How does a small protein hold on to a surface that is oily in some places and charged in others? Nonpolar side chains must fit closely enough to exclude water without colliding, while charged groups need either a partner or access to solvent. That is the problem posed by our target, an archaeal DUF5615 domain-containing protein, whose site mixes aromatic and aliphatic side chains with lysine and glutamate.

The target sequence is: MRLLLDEMYSGLKEHFEALGWTVFTVHELGLRGAKDKEIVECAKEMDLILVTQDQKQAEIAELLGVKCVFISNALIAKIADAKIREKYPEAREKGE

We start from a helical minibinder of 89 residues: MSPRDKRFARNLFMAGLAAIEIILQSQDARFFANMIRNFRKVVSKFNVSQDDLDYLDSLARRLERNGPKAVPRVADEFFDAMVRVTKSI

Backbone model:
Amino acid sequence: MRLLLDEMYSGLKEHFEALGWTVFTVHELGLRGAKDKEIVECAKEMDLILVTQDQKQAEIAELLGVKCVFISNALIAKIADAKIREKYPEAREKGE
Amino acid sequence: MSPRDKRFARNLFMAGLAAIEIILQSQDARFFANMIRNFRKVVSKFNVSQDDLDYLDSLARRLERNGPKAVPRVADEFFDAMVRVTKSI
């Protein structure tokens, strides 16, 4: 599977590659400073999965049928929940 | 553990989180099993317990054996394993 990392995530290229992904960055594709729609259209044309923190870019991806992972408050809450369960084992039974 | 190792572990964890979300959409069990084995290979360079390394292998084997139906539960278990492993680095 092949990824397009937005500029915020360009520093994760080698980490994704270590996990076995094929990875492109916005910079590598000459899209630095490009509009969100242009970036999403490039991901669609190249059949790349877009990884982004930009909610507008993620919304455009959804509208255009482009596969996208949006790093959201829900994902941040997942991290916090895991830390709470690790540090306070009795709390992990509380669930939601 | 060095500041560089801590930064690497954090970045690997962030990449792993994003990767899980992608895999949950694709349900590609073979790719997921390979990703878990790559994660194991990378973290084996640090002082990660053999029990944790063996557990990661067991997750990959479950995906290989059971296919796409195993993806959701293995994704949850792999998340917990990543938290535990990256904290130990």

The structures and binding effects described here all come from computation rather than measurement. We compare each mutant with the template, meaning the best design so far, and every change is made in the binder.

## Mutant 1: Arg10Asp

We begin on the binder's first helix, where Arg10 has no steady contact with the target. Arg10Asp reverses its charge, and predicted affinity stays about the same. The aspartate forms a salt bridge with target Lys83, but the cost of drawing both charges away from water may offset their attraction. We keep the starting design.

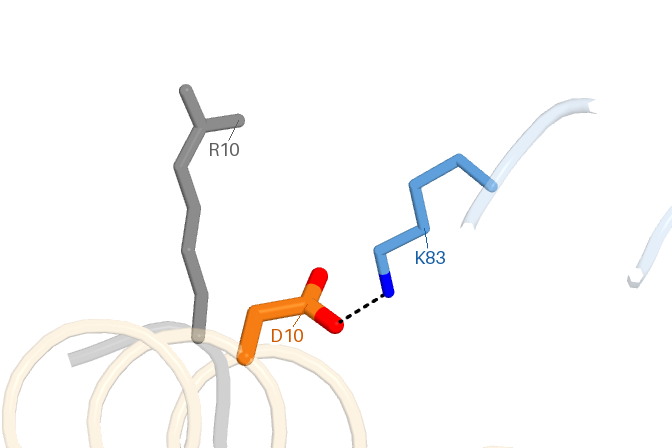
Arg10Asp is shown with the old side chain in gray, the new one in orange and target Lys83 in blue. Throughout, dashed lines are the polar contacts of just the one model drawn; some don't hold up in repeat predictions, and the text doesn't count them.

## Mutant 2: Gln25Val

Further along that helix, Gln25 grazes target Cys68 and Val69. Gln25Val makes it shorter and nonpolar. The mutant performs on a par with the template in silico and is set aside. Valine finds no steady partner, and binder Phe79 loses contact with target Lys78. The glutamine's light touch probably contributes little.

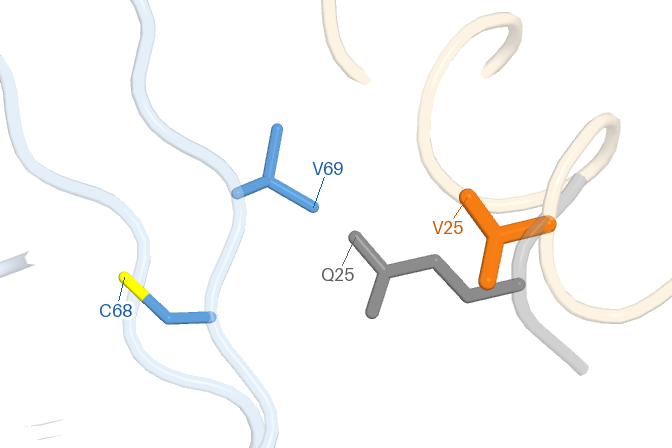
Gln25Val is shown with target Cys68 and Val69.

## Mutant 3: Met35Trp

On the second helix, Met35 rests against target Leu19 and Trp21. Met35Trp exchanges its flexible chain for a broad, rigid ring system. Predicted affinity falls sharply, so methionine stays. No reliable bound arrangement emerges, which leaves us no new contacts to inspect, but tryptophan is plausibly too bulky for this space.

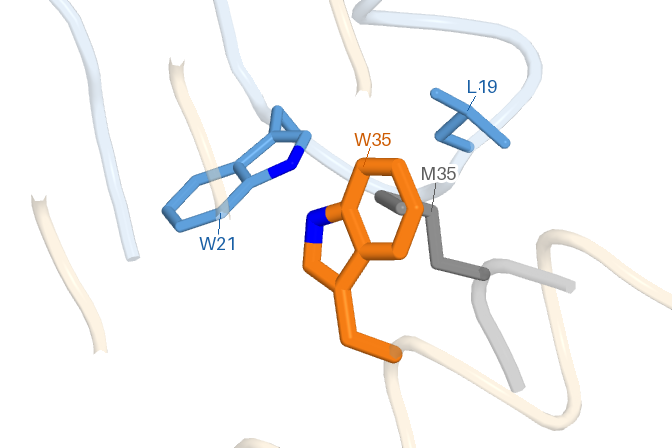
Met35Trp is shown with target Leu19 and Trp21.

## Mutant 4: Ala18Ile

Binder Ala18, on the first helix, touches target Phe16 with its methyl group. Ala18Ile supplies a larger, branched hydrocarbon. This change is expected to enhance affinity, and the mutant becomes the template. Isoleucine keeps the contact with target Phe16 and also reaches target Tyr9 and Ile71. It probably buries nonpolar surface that alanine leaves uncovered.

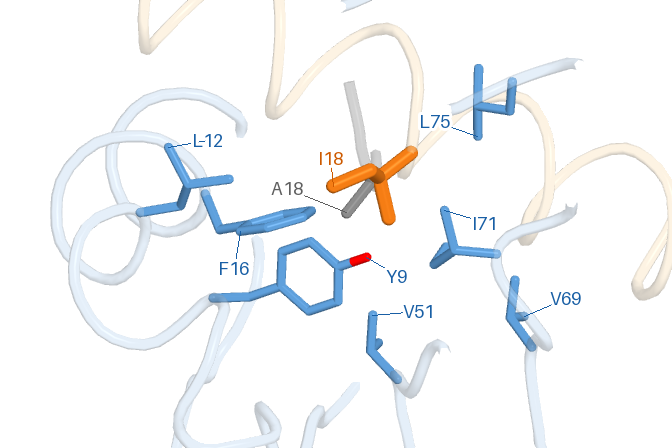
Ala18Ile is shown among target residues including Tyr9, Phe16, Val51 and Ile71.

## Mutant 5: Arg10Asp and Lys87Gly

Arg10Asp returns, now with Lys87Gly on the fourth helix. In the current template, Arg10 lies against target Glu86 and forms a salt bridge with it, while Lys87 has no steady partner. The modelled interface improves, and both changes are carried forward.

Asp10 pairs with target Lys83, and Gly87 skims target Lys83 and Glu86. Binder Phe13 shifts from target Ala82 to Ile79 and Lys83, while binder Val83 gains contact with target Ala82. Removing positive charge near target Lys83 may help the binder settle. Arg10Asp alone makes little difference on the earlier template, but its surroundings differ here, so we cannot credit either change separately.

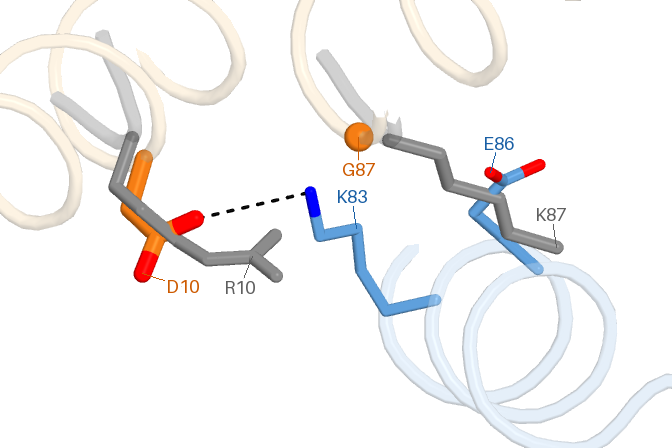
Arg10Asp and Lys87Gly are shown with target Lys83 and Glu86, with the old binder laid onto the new pose.

## Mutant 6: Met1Ser

The binder's Met1 sits in a terminal loop without lasting target contact. Met1Ser makes it small and polar. This mutant outperforms the template in silico and replaces it. Serine makes no steady contact either, although binder Ser26 now meets the target's own Met1. The contacts offer no clear explanation for the gain.

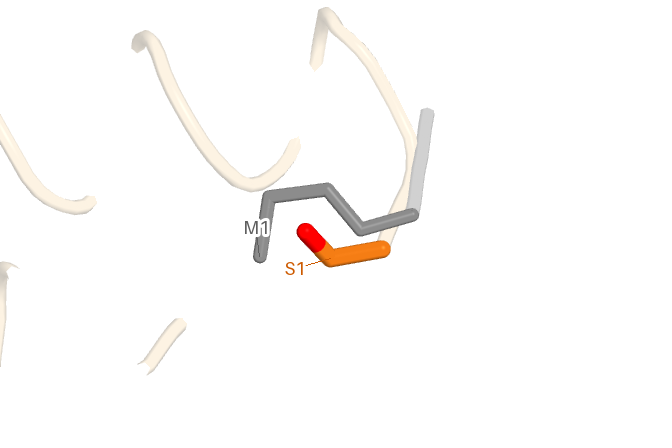
Met1Ser is shown with no target residue close enough to draw.

## Mutant 7: Leu12Phe

Binder Leu12, on the first helix, lies against target His15 and Leu19. With Leu12Phe, predicted affinity is essentially unchanged, and we keep leucine. The ring meets the same partners, while binder Ser26 loses target Met1 and binder Val42 loses target Ala18. The larger side chain seems to fit without offering any advantage.

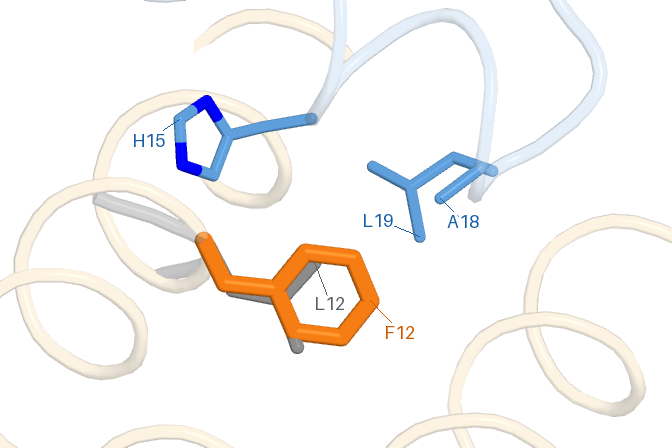
Leu12Phe is shown with target His15, Ala18 and Leu19.

## Mutant 8: Ala15Gly and Phe31Val

Ala15Gly removes a first-helix methyl group that touches target His15 and Phe16. Phe31Val removes a second-helix ring that contacts target Met1 and Trp21. Together they are expected to hurt, and neither is kept.

Gly15 only brushes target Leu12, Phe16 and Leu19, and Val31 retains target Met1 but loses Trp21. Binder Ile18 and Ser26 also part from target Val51 and Met1, respectively. Thinner packing is a likely cause, and glycine may loosen the helix, but either change could be responsible.

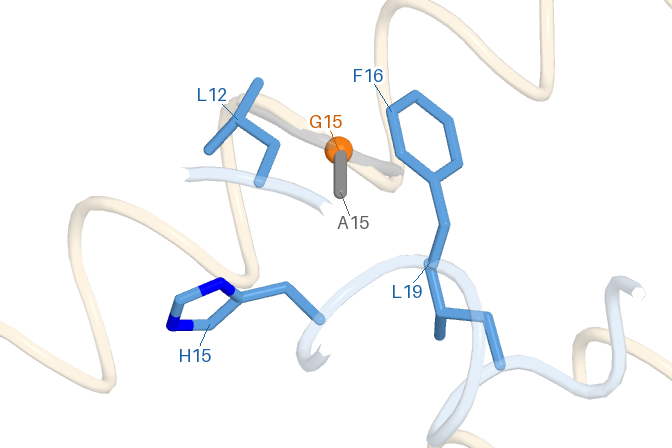
Ala15Gly is shown with target Leu12, His15, Phe16 and Leu19.

## Mutant 9: Ala15Leu and Ile18Phe

Now we enlarge neighbors on the first helix with Ala15Leu and Ile18Phe. The alanine contacts target His15 and Phe16, and the isoleucine contacts target Phe16, Val51 and Ile71. The mutant underperforms badly in silico, so the template stands. The binder cannot be placed with confidence. Both positions face target Phe16, which suggests crowding by one or both larger side chains.

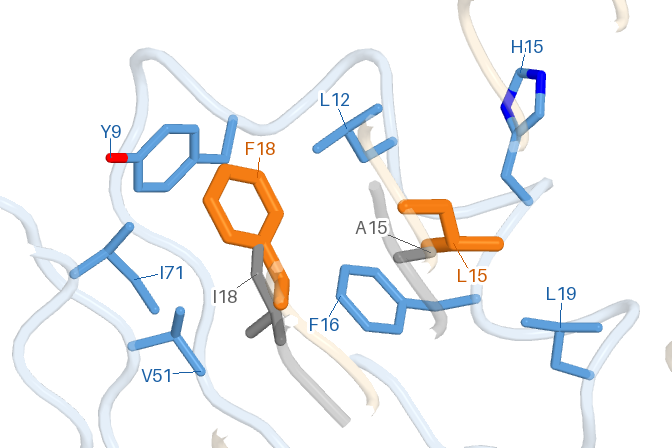
Ala15Leu and Ile18Phe are shown among target residues including His15, Phe16, Val51 and Ile71.

## Mutant 10: Gly87Gln

Near the binder's far end, Gly87 makes glancing contact with target Glu86. Gly87Gln adds a polar side chain. This is expected neither to help nor to hurt, and glycine remains. Glutamine lies more fully against target Glu86, but that contact may be too exposed to water to add much.

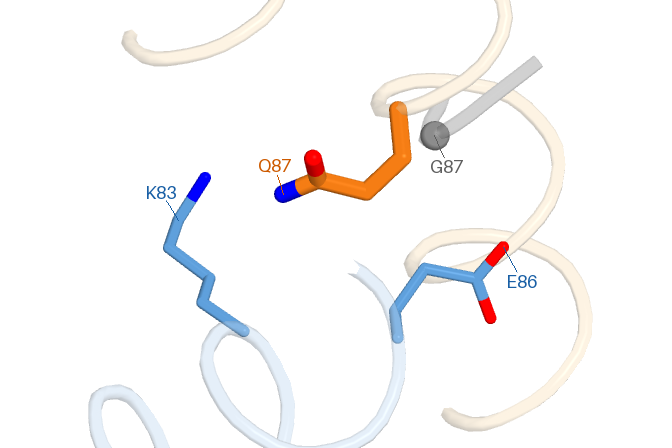
Gly87Gln is shown with target Lys83 and Glu86.

## Mutant 11: Leu12Met

We return to binder Leu12, beside target His15 and Leu19, with the more flexible Leu12Met. Predicted affinity holds level, and the template is unchanged. Like phenylalanine, methionine keeps both partners, while binder Ser26 and Val42 lose their contacts with target Met1 and Ala18. This position apparently accepts sizeable nonpolar side chains of several shapes.

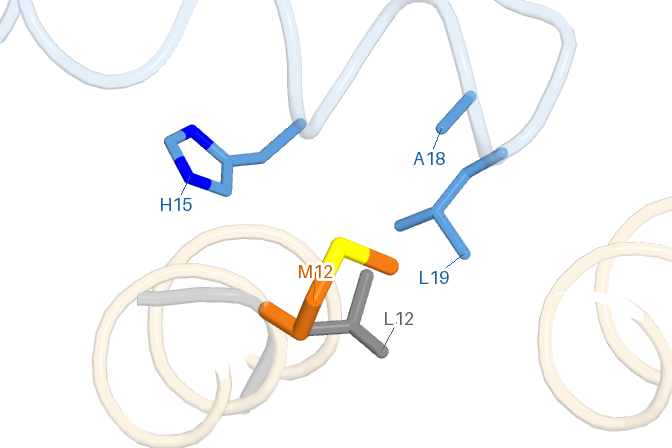
Leu12Met is shown with target His15, Ala18 and Leu19.

## Mutant 12: Leu17Ala and Gln25Glu

On the first helix, Leu17Ala trims a side chain touching target Leu75 and Ile79. Gln25Glu puts a charge on one that, in this template, hydrogen-bonds to the backbone of target Cys68. Predicted affinity rises, and both changes enter the template.

Ala17 keeps only target Ile79, and Glu25 has no steady partner. Binder Ile18 and Ser26 lose target Val51 and Met1 as well. These losses do not explain the improvement. Alanine's preference for helices or the altered charge might contribute, but neither change is tested alone.

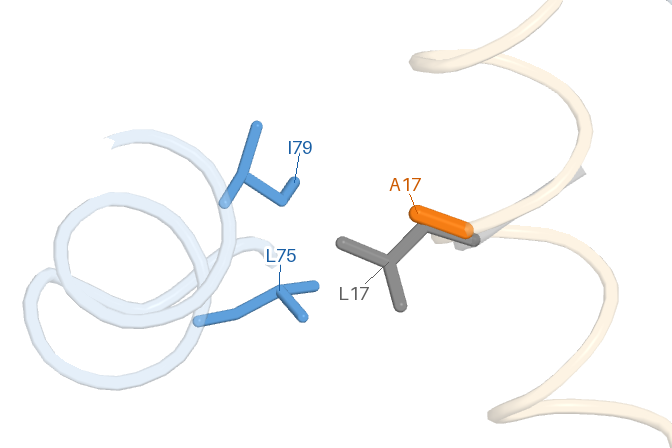
Leu17Ala is shown with target Leu75 and Ile79.

## Mutant 13: Asn11Leu and Ala15Gln

Binder Asn11 touches target Leu12 and His15, and a helical turn away, binder Ala15 touches target His15 and Phe16. Combining Asn11Leu with Ala15Gln is expected to reduce affinity, so we keep neither.

Leu11 retains the asparagine's partners, and Gln15 adds target Leu12 and Leu19 to those of alanine. Elsewhere, however, binder Phe13, Met14 and Val42 lose target Lys83, Ile79 and Ala18, respectively. Wedging a polar amide among nonpolar residues may be costly and may displace the binder, though Asn11Leu could share the blame.

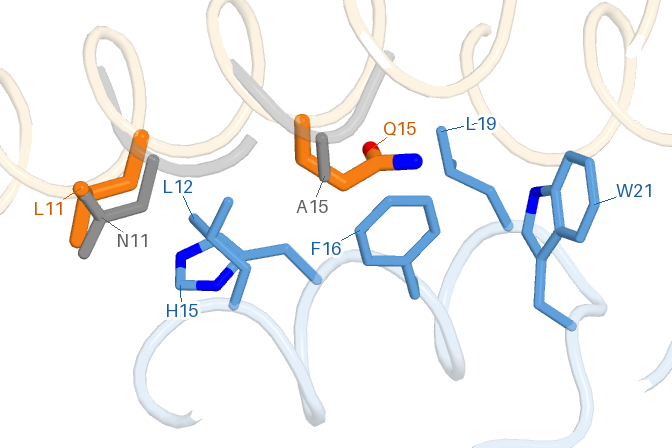
Asn11Leu and Ala15Gln are shown with target Leu12, His15, Phe16, Leu19 and Trp21.

## Mutant 14: Met14Ile and Ala81Val

Met14Ile alters a first-helix residue that contacts target Leu12 and Ile79, while Ala81Val alters a fourth-helix residue with no steady target contact. The mutant roughly matches the template in silico and is not carried forward. Ile14 only grazes the methionine's partners, Val81 finds none, and binder Val83 gains target Lys83. Small losses and gains may cancel.

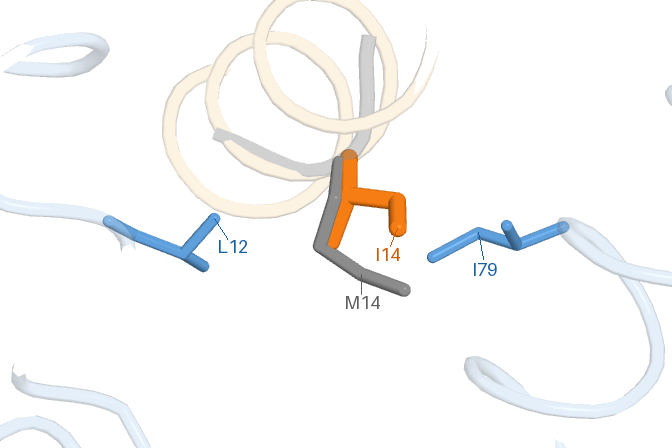
Met14Ile is shown with target Leu12 and Ile79.

## Mutant 15: Glu21Leu and Met35Val

Glu21Leu removes a first-helix charge beside target Leu75, and Met35Val shortens the side chain resting on target Leu19 and Trp21. The modelled interface deteriorates, and the template stays.

Leu21 reaches target Val69 as well as Leu75, and binder Thr86 gains a hydrogen bond to target Lys83. But Val35 scarcely reaches the methionine's partners, binder Ile23 loses target Trp21, and binder Val42 loses target Ala18. Looser packing in that region may outweigh the gains, although the pairing prevents us from blaming valine alone.

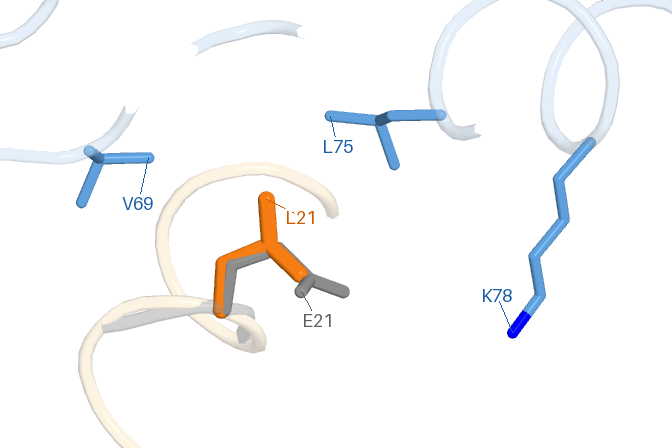
Glu21Leu is shown with target Val69, Leu75 and Lys78.

## Mutant 16: Ala15Leu and Asn38Trp

Ala15Leu again replaces the methyl group facing target His15 and Phe16. Alongside it, Asn38Trp replaces a second-helix residue that touches target Leu19 and hydrogen-bonds to its backbone. Predicted affinity falls steeply, and both changes are dropped. There is no trustworthy model of the complex to inspect. Both mutants containing Ala15Leu fare very poorly, which suggests crowding there, but losing the asparagine's hydrogen bond or adding tryptophan's bulk could also matter.

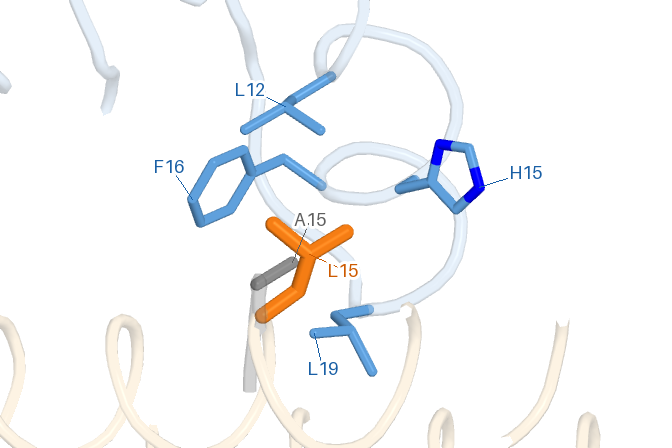
Ala15Leu is shown with target Leu12, His15, Phe16 and Leu19.

## Mutant 17: Ile22Lys

Binder Ile22, on the first helix, nestles against target Trp21, Ile49 and Val69. Ile22Lys brings a charge to this nonpolar patch. Predicted affinity hardly moves, and isoleucine stays. Lysine keeps the same partners, though binder Ile23 loses target Trp21. Its hydrocarbon stem probably stands in for isoleucine while its charged tip reaches water.

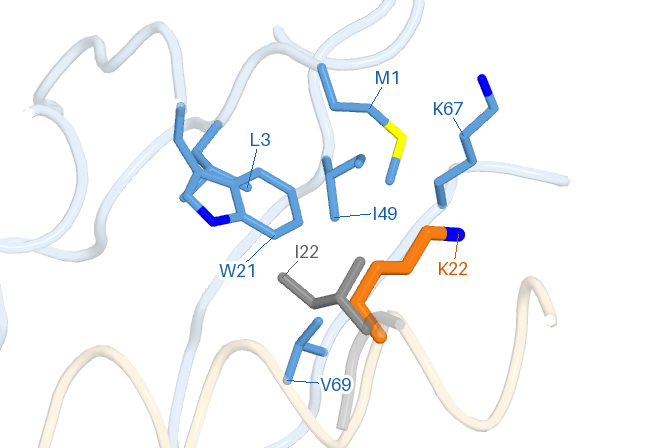
Ile22Lys is shown among target residues including Trp21, Ile49, Lys67 and Val69.

## The design and its target

The best design overall is mutant 12: SSPRDKRFADNLFMAGAIAIEIILESQDARFFANMIRNFRKVVSKFNVSQDDLDYLDSLARRLERNGPKAVPRVADEFFDAMVRVTGSI

It carries Met1Ser, Arg10Asp, Leu17Ala, Ala18Ile, Gln25Glu and Lys87Gly. It far outperforms the starting design in silico, and its interface is predicted with confidence.

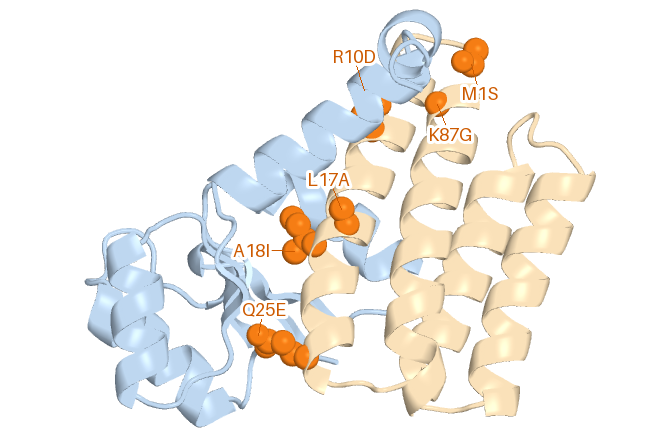
The whole final complex is shown with the target in pale blue, the binder in pale orange and the side chains that differ from the start as orange spheres.

So what does this target want? The predictions favor a largely nonpolar face on the binder's first helix, with isoleucine rather than alanine at position 18, against target Phe16 and Ile71. Binder position 12 accepts leucine, phenylalanine or methionine, and position 22 takes either isoleucine or the long stem of lysine. On the second helix, the favored design covers target Leu19 and Trp21 using Phe31, Met35 and Phe39, with Asn38 supplying a hydrogen bond to the target backbone.

Binder Phe13, Met14, Ala17, Phe79 and Val83 line the target helix that bears Ile79 and Ala82. Beside target Lys83, the predictions favor binder Asp10 together with Gly87. They also favor Ser1, and Ala17 paired with Glu25, for reasons the contacts leave unclear.

Finally, the predictions favor keeping alanine at binder position 15, since mutants with glycine, glutamine or leucine all underperform, though each carries a second change. They argue directly against tryptophan at binder position 35 and, more tentatively, against shrinking positions 31 and 35 or placing large rings at 18 and 38. Throughout, they favor side chains sized to the available space, and an added contact alone is no assurance of higher predicted affinity.